The target is a nuclease.

Target sequence: MQSRFPRWALNRPAYVCGRAVRSTEGGREGPSMRESHIEKLFVKAVKQAGGIAPKFTSPGMAGMPDRLVILPGRPTAYVELKAPGEKPRPIQLRRHHQLRALGCHVHVIDHPTQIHEVIHAIRTA

Starting minibinder sequence: QKRPFSPEEMAHVAQNYRATRMLIMQGSDDAEAALKLFKRQAEKTDDPFVREKVEKLEKLFKSQ

The two are predicted to dock like this:
């Protein structure tokens, strides 16, 4: 007889995903389209600049940024995307500080007007 | 037109190597694109360190 907790329930993405997209909080889902809209614009702008903005996960490292940015011949950067008016959480700020102390480039975007500024900064770094 | 990379450019290579390696290890949908961008950067130099990193990433990518 299997345990009462199937391994899929204890593992990974579907379990966490169900929490992350609780539609019963619908008012917030409407505003959350703003972060995904900024993300879509950012990924498109990076592609237009000749690069890629891969999503990455770091299960063992809380607070890691949402995406990398790889532009031809430029240093890899980390980018944190936020809905307008949101600030990075304390764990994210600590992680950003650690990454910068290691010489990594870390940017936070919480408004579409910042997208081209960040891409420019990565191009000139 | 191959040339020596500056120390700053070599630091960029090291950072891009680590990022590309991570994407390959994670099975990212962007792993192949990252490898192609890395190889494009590497084609601008004959530096043996850079050539070694390309070979390592190619072997790693094929092993996935």
């Amino acid at each position: 007889m299997q345990s009462r907790f199937p391994r899929w329930a204890l593992n990974r993405p579907a379990y966490v995903c169900g929490r992350a997209v609780r539609s019963t909080e619908g008012g917030r889902e409407g505003p959350s389209m703003r972060e995904s809209h900024i993300e879509k614009l950012f990924v498109k702008a990076v592609k237009q600049a000749g690069g890629i903005a891969p999503k990455f996960t770091s299960p063992g490292m809380a607070g890691m940024p949402d995406r990398l940015v790889i532009l031809p011949g430029r240093p890899t950067a980390y980018v944190e995307l936020k809905a307008p008016g949101e600030k990075p959480r304390p764990i994210q700020l600590r992680r950003h500080h650690q990454l910068r102390a290691l010489g990594c480039h870390v940017h936070v975007i919480d408004h579409p007007t910042q997208i081209h500024e960040v891409i420019h900064a990565i191009r000139t770094a | 037109q191959k040339r020596p990379f500056s120390p700053e450019e070599m630091a960029h290579v090291a950072q891009n190597y680590r990022a590309t390696r991570m994407l390959i290890m994670q099975g990212s949908d962007d792993a192949e694109a990252a490898l192609k961008l890395f190889k494009r950067q590497a084609e601008k130099t004959d530096d043996p360190f850079v050539r070694e990193k390309v070979e390592k990433l190619e072997k790693l990518f094929k092993s996935q």

All structures and binding outcomes described here are computational predictions, not experimental measurements.

## Variant 1: positions 12 and 15

With H12->D and Q15->V, both in the binder's first helix, the design ranks worse than its parent, the starting sequence. D12 still rests against the target's P75, as the histidine does. Q15 grazes target P75, T76 and G103, whereas V15 keeps only a faint contact with T76, and the binder shifts. A charge beside the proline ring or the shorter reach of valine could be responsible.

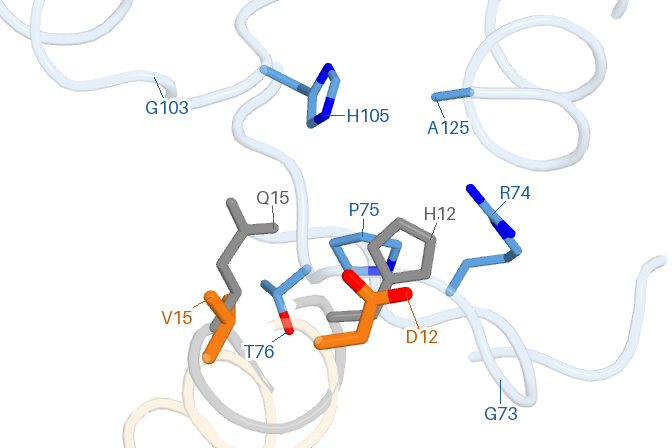
H12->D and Q15->V near target P75, T76 and G103, with old side chains in gray, new ones in orange and target residues in blue. Dashes in these pictures mark polar contacts in a single prediction; a bond that most other predictions lack is treated as absent in the text.

## Variant 2: positions 15 and 16

The edits Q15->L and N16->Y have a strongly negative predicted effect. In the parent, Q15 is peripheral, but N16 hydrogen-bonds to the target backbone at R74 and T76 and to the T76 side chain. The variant cannot be placed reliably on the target. A tyrosine ring is unlikely to reproduce the bonds of a compact amide, although the leucine may also contribute.

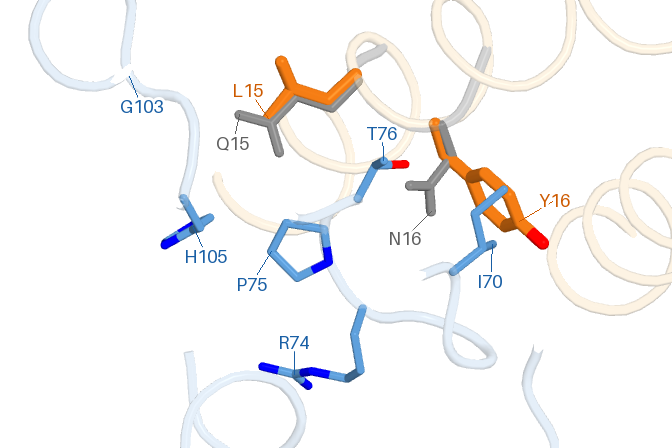
Q15->L and N16->Y, overlaid on the parent's pose beside target R74, P75 and T76.

## Variant 3: positions 8 and 16

Combining E8->K with N16->L weakens the modelled interaction. The parent's E8, early in the first helix, only brushes target A125, so suspicion falls on position 16. Leucine is close to asparagine in size, but its side chain cannot form hydrogen bonds. This suggests that shape alone is insufficient there, though the variant yields no dependable pose to inspect.

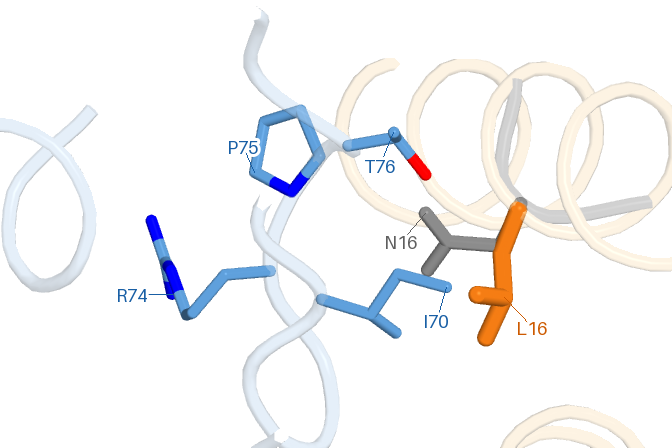
N16->L beside target I70, R74, P75 and T76.

## Variant 4: positions 8 and 37

The variant carrying E8->M and L37->V ranks far worse, and its position on the target is uncertain. In the parent, L37 projects from the second helix against target G51, I52 and P72. Valine is also nonpolar, but it is shorter and less favorable in a helix. Poor filling of this patch seems a likelier cause than the change at the marginal E8.

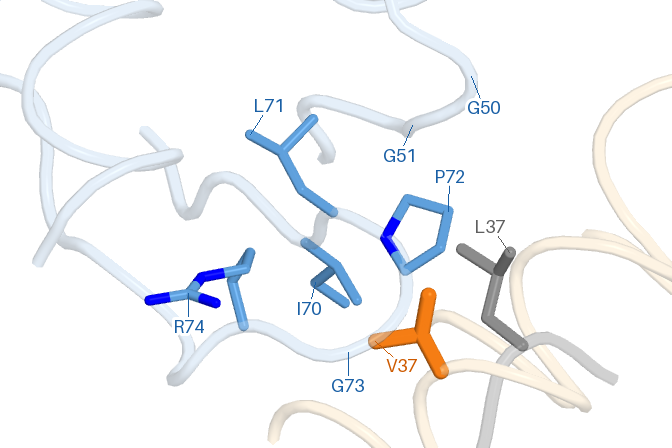
L37->V among target G51, I70 and P72.

## Variant 5: positions 8 and 12

Introducing E8->L and H12->W makes the modelled interaction much weaker. The parent's H12 lies against target P75, and tryptophan often stacks well on proline, yet no convincing arrangement emerges here. The indole may be too large for the space beside this loop. The accompanying leucine also removes a charge from the binder's edge, and the two effects cannot be separated.

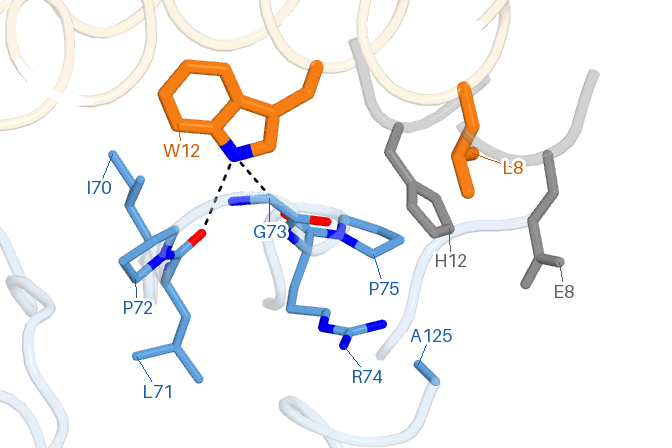
H12->W and E8->L near target G73, R74, P75 and A125.

## Variant 6: positions 23 and 34

For L23->F with A34->L, the predicted effect is large and negative. In the parent, L23 of the first helix meets target P54, while A34 of the second just reaches target I52 and I70. Enlarging both side chains plausibly crowds the interface or the binder's own helices, but the new complex is too uncertain to show which.

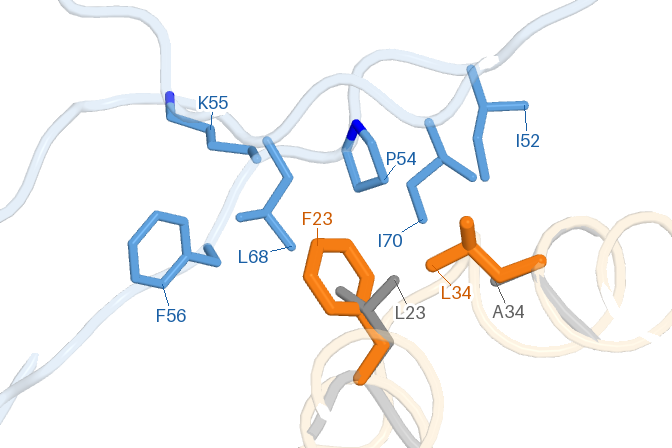
L23->F and A34->L, superimposed on the parent's pose near target I52, P54 and I70.

## Variant 7: positions 26 and 33

Two acidic edits, Q26->D and A33->E, give a design that ranks worse. The parent's Q26, late in the first helix, hydrogen-bonds to the backbone of target T57, and its A33 sits against target I52. Aspartate has less reach than glutamine and lacks its donor group, so that bond may be lost. Without a trustworthy pose, the part played by E33 stays open.

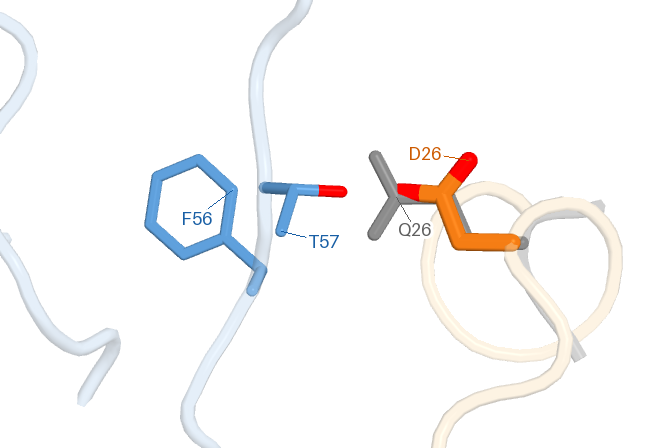
Q26->D next to target F56 and T57.

## Variant 8: positions 26 and 30

The modelled interaction weakens sharply with Q26->K and D30->L. These edits replace the amide that bonds to target T57 and the second-helix aspartate that lies against target P54. Leucine might seem a natural partner for proline, but an aspartate near the start of a helix can also stabilize the fold. Either loss could matter, and the new contacts cannot be assigned.

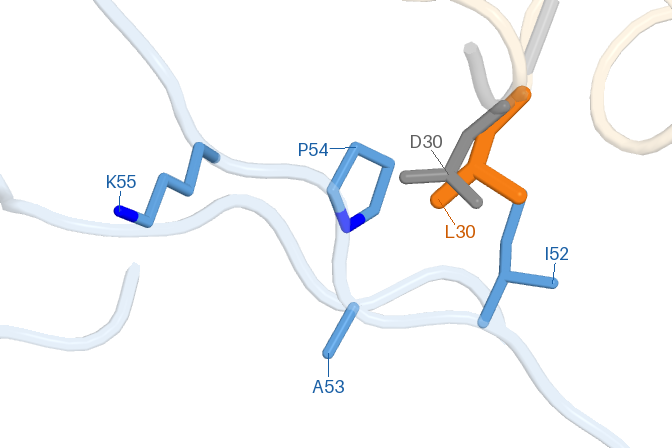
D30->L beside target I52, P54 and K55.

## Variant 9: positions 23 and 37

Pairing L23->F with L37->S ranks far worse and leaves the binding mode unresolved. Between them, the parent's two leucines cover target P54, G51, I52 and P72. A small, polar serine offers little to a nonpolar patch, while phenylalanine may be too bulky beside P54. Both variants containing F23 fare badly, though each has a second edit that could explain it.

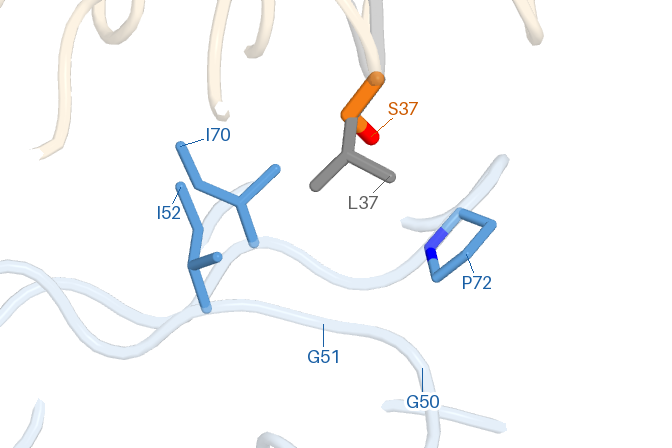
L37->S, overlaid on the parent's pose with target G51, I52 and P72.

## Variant 10: positions 12 and 26

The predicted effect of H12->N and Q26->K is negative. N12 preserves the contact with target P75, but K26 gives up the bond to target T57 and finds no lasting partner. The binder shifts, and its unedited N16 loses a hydrogen bond to the backbone of target T76. Of the two edited sites, position 26 shows the clearer loss.

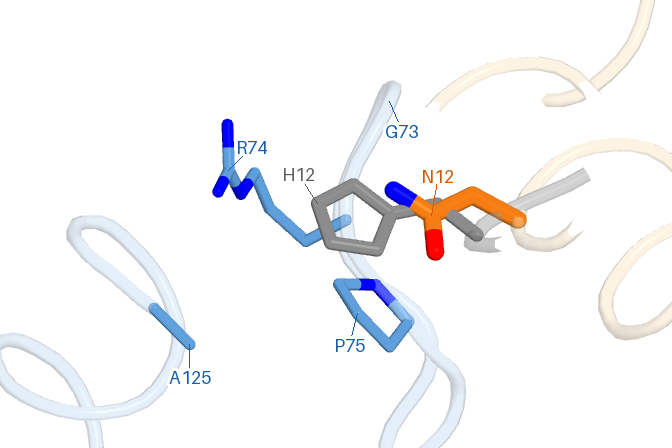
H12->N near target G73, R74 and P75.

## Variant 11: positions 22 and 37

With M22->I and L37->M, the modelled interaction gets weaker. The parent's M22 extends from the first helix to target F56 and L68, and its L37 occupies the patch around target I52 and P72. Both edits preserve nonpolar character, yet the variant has no well-defined placement. The inference is that side-chain length and branching matter at one or both sites.

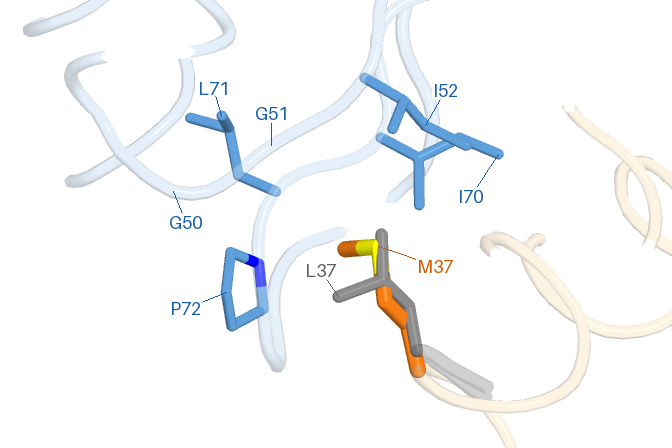
L37->M among target G51, I52 and P72.

## Variant 12: positions 34 and 37

The second-helix edits A34->V and L37->W produce a far worse ranking. These positions lie about one turn apart, and both face target I52 in the parent, A34 only loosely. Added bulk on this face could hold the helix away from the target, although the predicted complex is not reliable enough to confirm it.

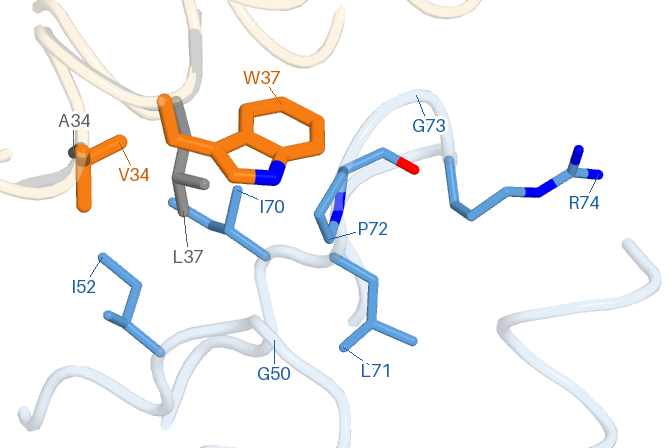
L37->W and A34->V, laid onto the parent's pose near target I52, I70 and P72.

## Variant 13: positions 12 and 33

Combining H12->N with A33->E ranks far better, and this variant becomes the parent. Where histidine simply leans on target P75, N12 also contacts target R74 and hydrogen-bonds to the backbone of G73. E33 keeps alanine's contact with target I52. The binder shifts so that its Q15 settles against target P75 and bonds to the T76 backbone, while its N16 loses its own bond to that backbone.

Short amides suit a loop with accessible backbone groups because they can both donate and accept hydrogen bonds. Still, neither edit is tested alone. Each appears earlier in a worse-ranking variant that also replaces Q26, which suggests either that losing Q26 masks a benefit or that N12 and E33 work together.

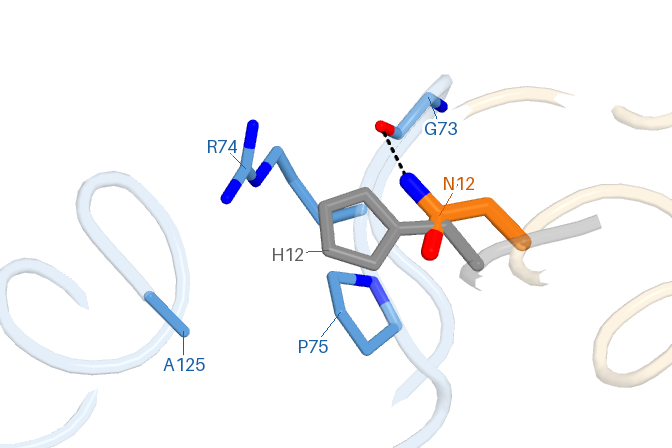
H12->N alongside target G73, R74 and P75.

## Variant 14: positions 33 and 34

The edits E33->A and A34->D make the modelled interaction much weaker than the new parent's. Both parent residues touch target I52, A34 only lightly, and no credible pose remains after the change. A carboxylate at position 34 may be costly to bury beside isoleucine. Because it accompanies the return to A33, this variant does not establish the value of E33.

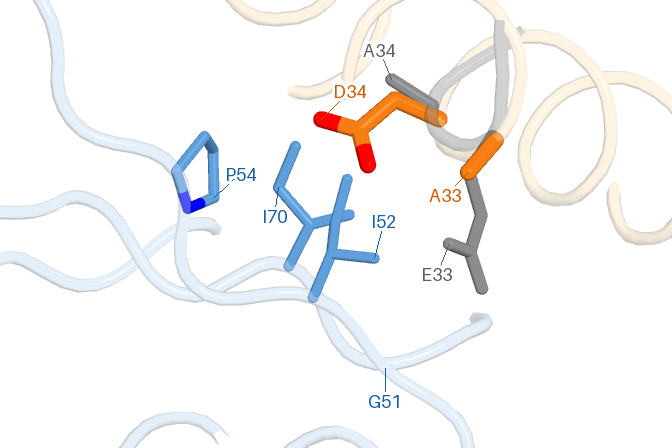
A34->D and E33->A, superimposed on the parent's pose near target I52, P54 and I70.

## Variant 15: positions 23 and 47

Together, L23->V and D47->N have a positive predicted effect, and both are carried forward. Valine maintains leucine's contact with target P54. Position 47, in a binder loop, has no persistent contact with the target before or after. The visible gain is elsewhere, as the binder's Q26 adds a hydrogen bond to the side chain of target T57. The contacts do not reveal which edit brings this about.

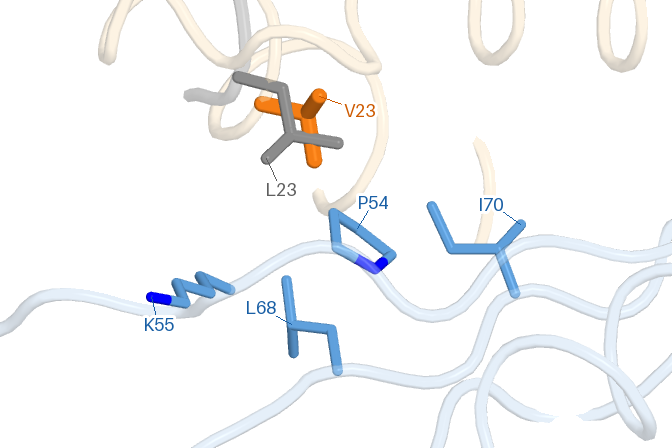
L23->V near target P54, L68 and I70.

## Variant 16: positions 26 and 41

A design with Q26->F and Q41->I ranks far worse. Q26 bonds to both the backbone and the side chain of target T57, whereas F26 merely skims T57 and P59. In the second helix, Q41 contacts target P72 and G73, but I41 retains only P72. Both edits give up interactions, and the added nonpolar surface apparently does not compensate.

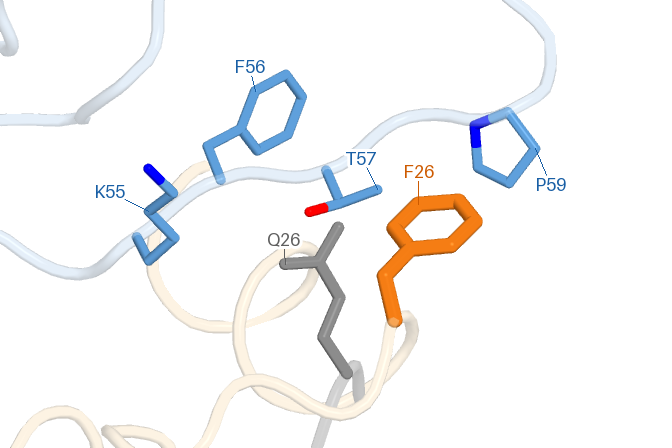
Q26->F beside target F56, T57 and P59.

## Variant 17: positions 16 and 20

The predicted effect of N16->S with T20->M is strongly negative. In this parent, N16 bonds to the target backbone at G73 and R74 and to the T76 side chain, while T20, one turn along, grazes target I70. Serine is polar but probably too short to bridge those partners, and methionine may crowd I70. The variant's own geometry is uncertain.

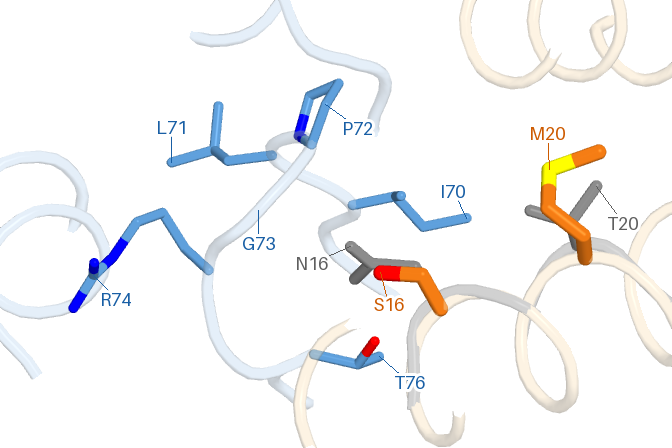
N16->S and T20->M, overlaid on the parent's pose with target I70, G73, R74 and T76.

## Variant 18: positions 23 and 41

With V23->L and Q41->M, the modelled interaction gets stronger, and both edits are kept. The partners are unchanged: position 23 meets target P54, and position 41 meets target P72 and G73. Methionine has roughly the reach of glutamine with less polarity, so it may fit this turn better, and unlike isoleucine it keeps both contacts. The restored leucine could also contribute, and its return cautions against crediting valine for the earlier gain.

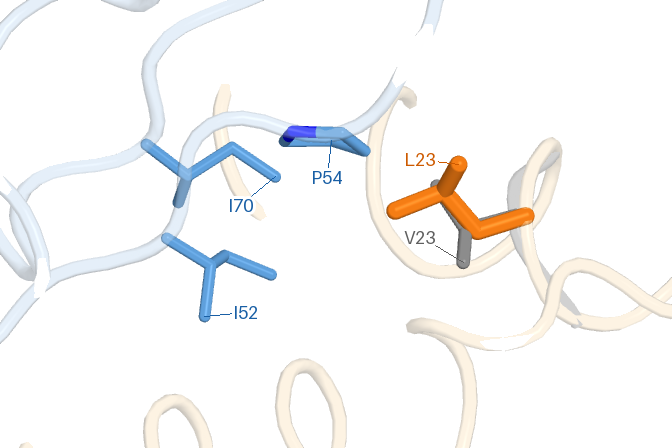
V23->L near target I52, P54 and I70, with the previous binder laid onto the new pose.

## Variant 19: positions 15 and 19

The first-helix edits Q15->H and A19->V leave the design ranking far worse. The parent's Q15 lies against target P75 and hydrogen-bonds with T76, whereas H15 touches T76 without those bonds. V19 keeps alanine's contact with target I70, but the binder shifts. Histidine may fit the loop poorly, or the larger valine may displace the helix and break the bonds indirectly.

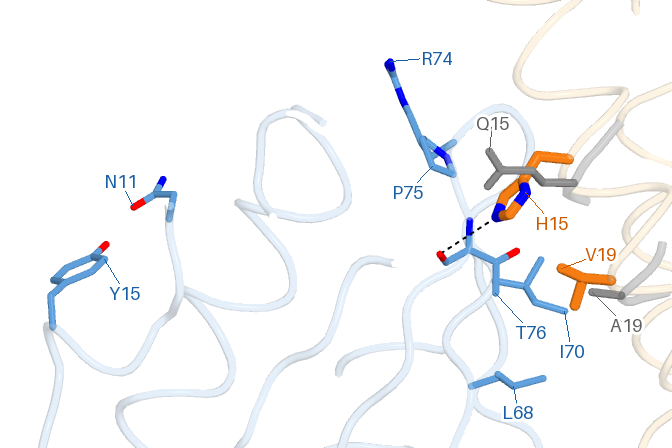
Q15->H and A19->V near target I70, P75 and T76.

## The resulting design

Variant 18 is the best design overall. It ranks far better than the start, and its interface is predicted with confidence. It carries H12->N, A33->E, Q41->M and D47->N, with position 23 back at leucine.

Final sequence: QKRPFSPEEMANVAQNYRATRMLIMQGSDDAEEALKLFKRMAEKTDNPFVREKVEKLEKLFKSQ

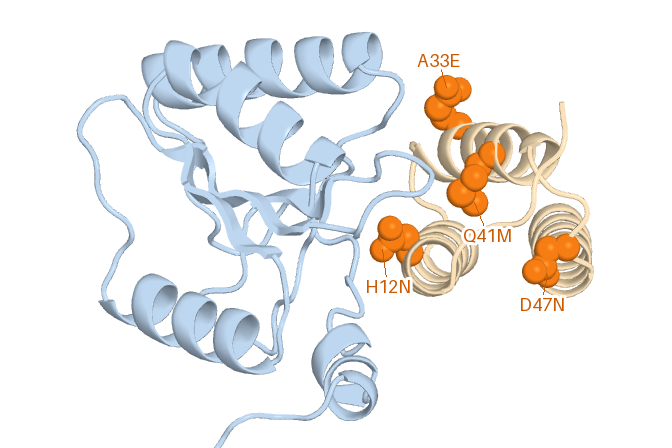
The final complex, with the target in pale blue, the binder in pale orange and side chains that differ from the start as orange spheres.

## What this target wants from a binder

The predictions favor amide side chains along the target loop from G73 to T76. The binder's N12, Q15 and N16 supply them, bonding largely to the target backbone, and every variant that replaces Q15 or N16 ranks worse. Glutamine is also favored at binder position 26, although its bonds to target T57 are not among the final design's main contacts.

Elsewhere, the predictions favor nonpolar side chains of moderate size: binder M22 against target F56, L23 against P54, L37 against G51, I52 and P72, and M41 against P72 and G73. Valine is also accommodated at position 23. Alanine appears preferable at binder positions 19 and 34, while the binder's D30 and E33 complete the contact surface at target P54 and I52.

The predictions disfavor aromatic replacements at binder positions 12, 16, 23, 26 and 37, added bulk or charge at 34, and nonpolar substitutes for the hydrogen-bonding amides. Since every variant changes two residues, these preferences are inferences, best supported where several replacements agree, as at N16, Q26 and L37.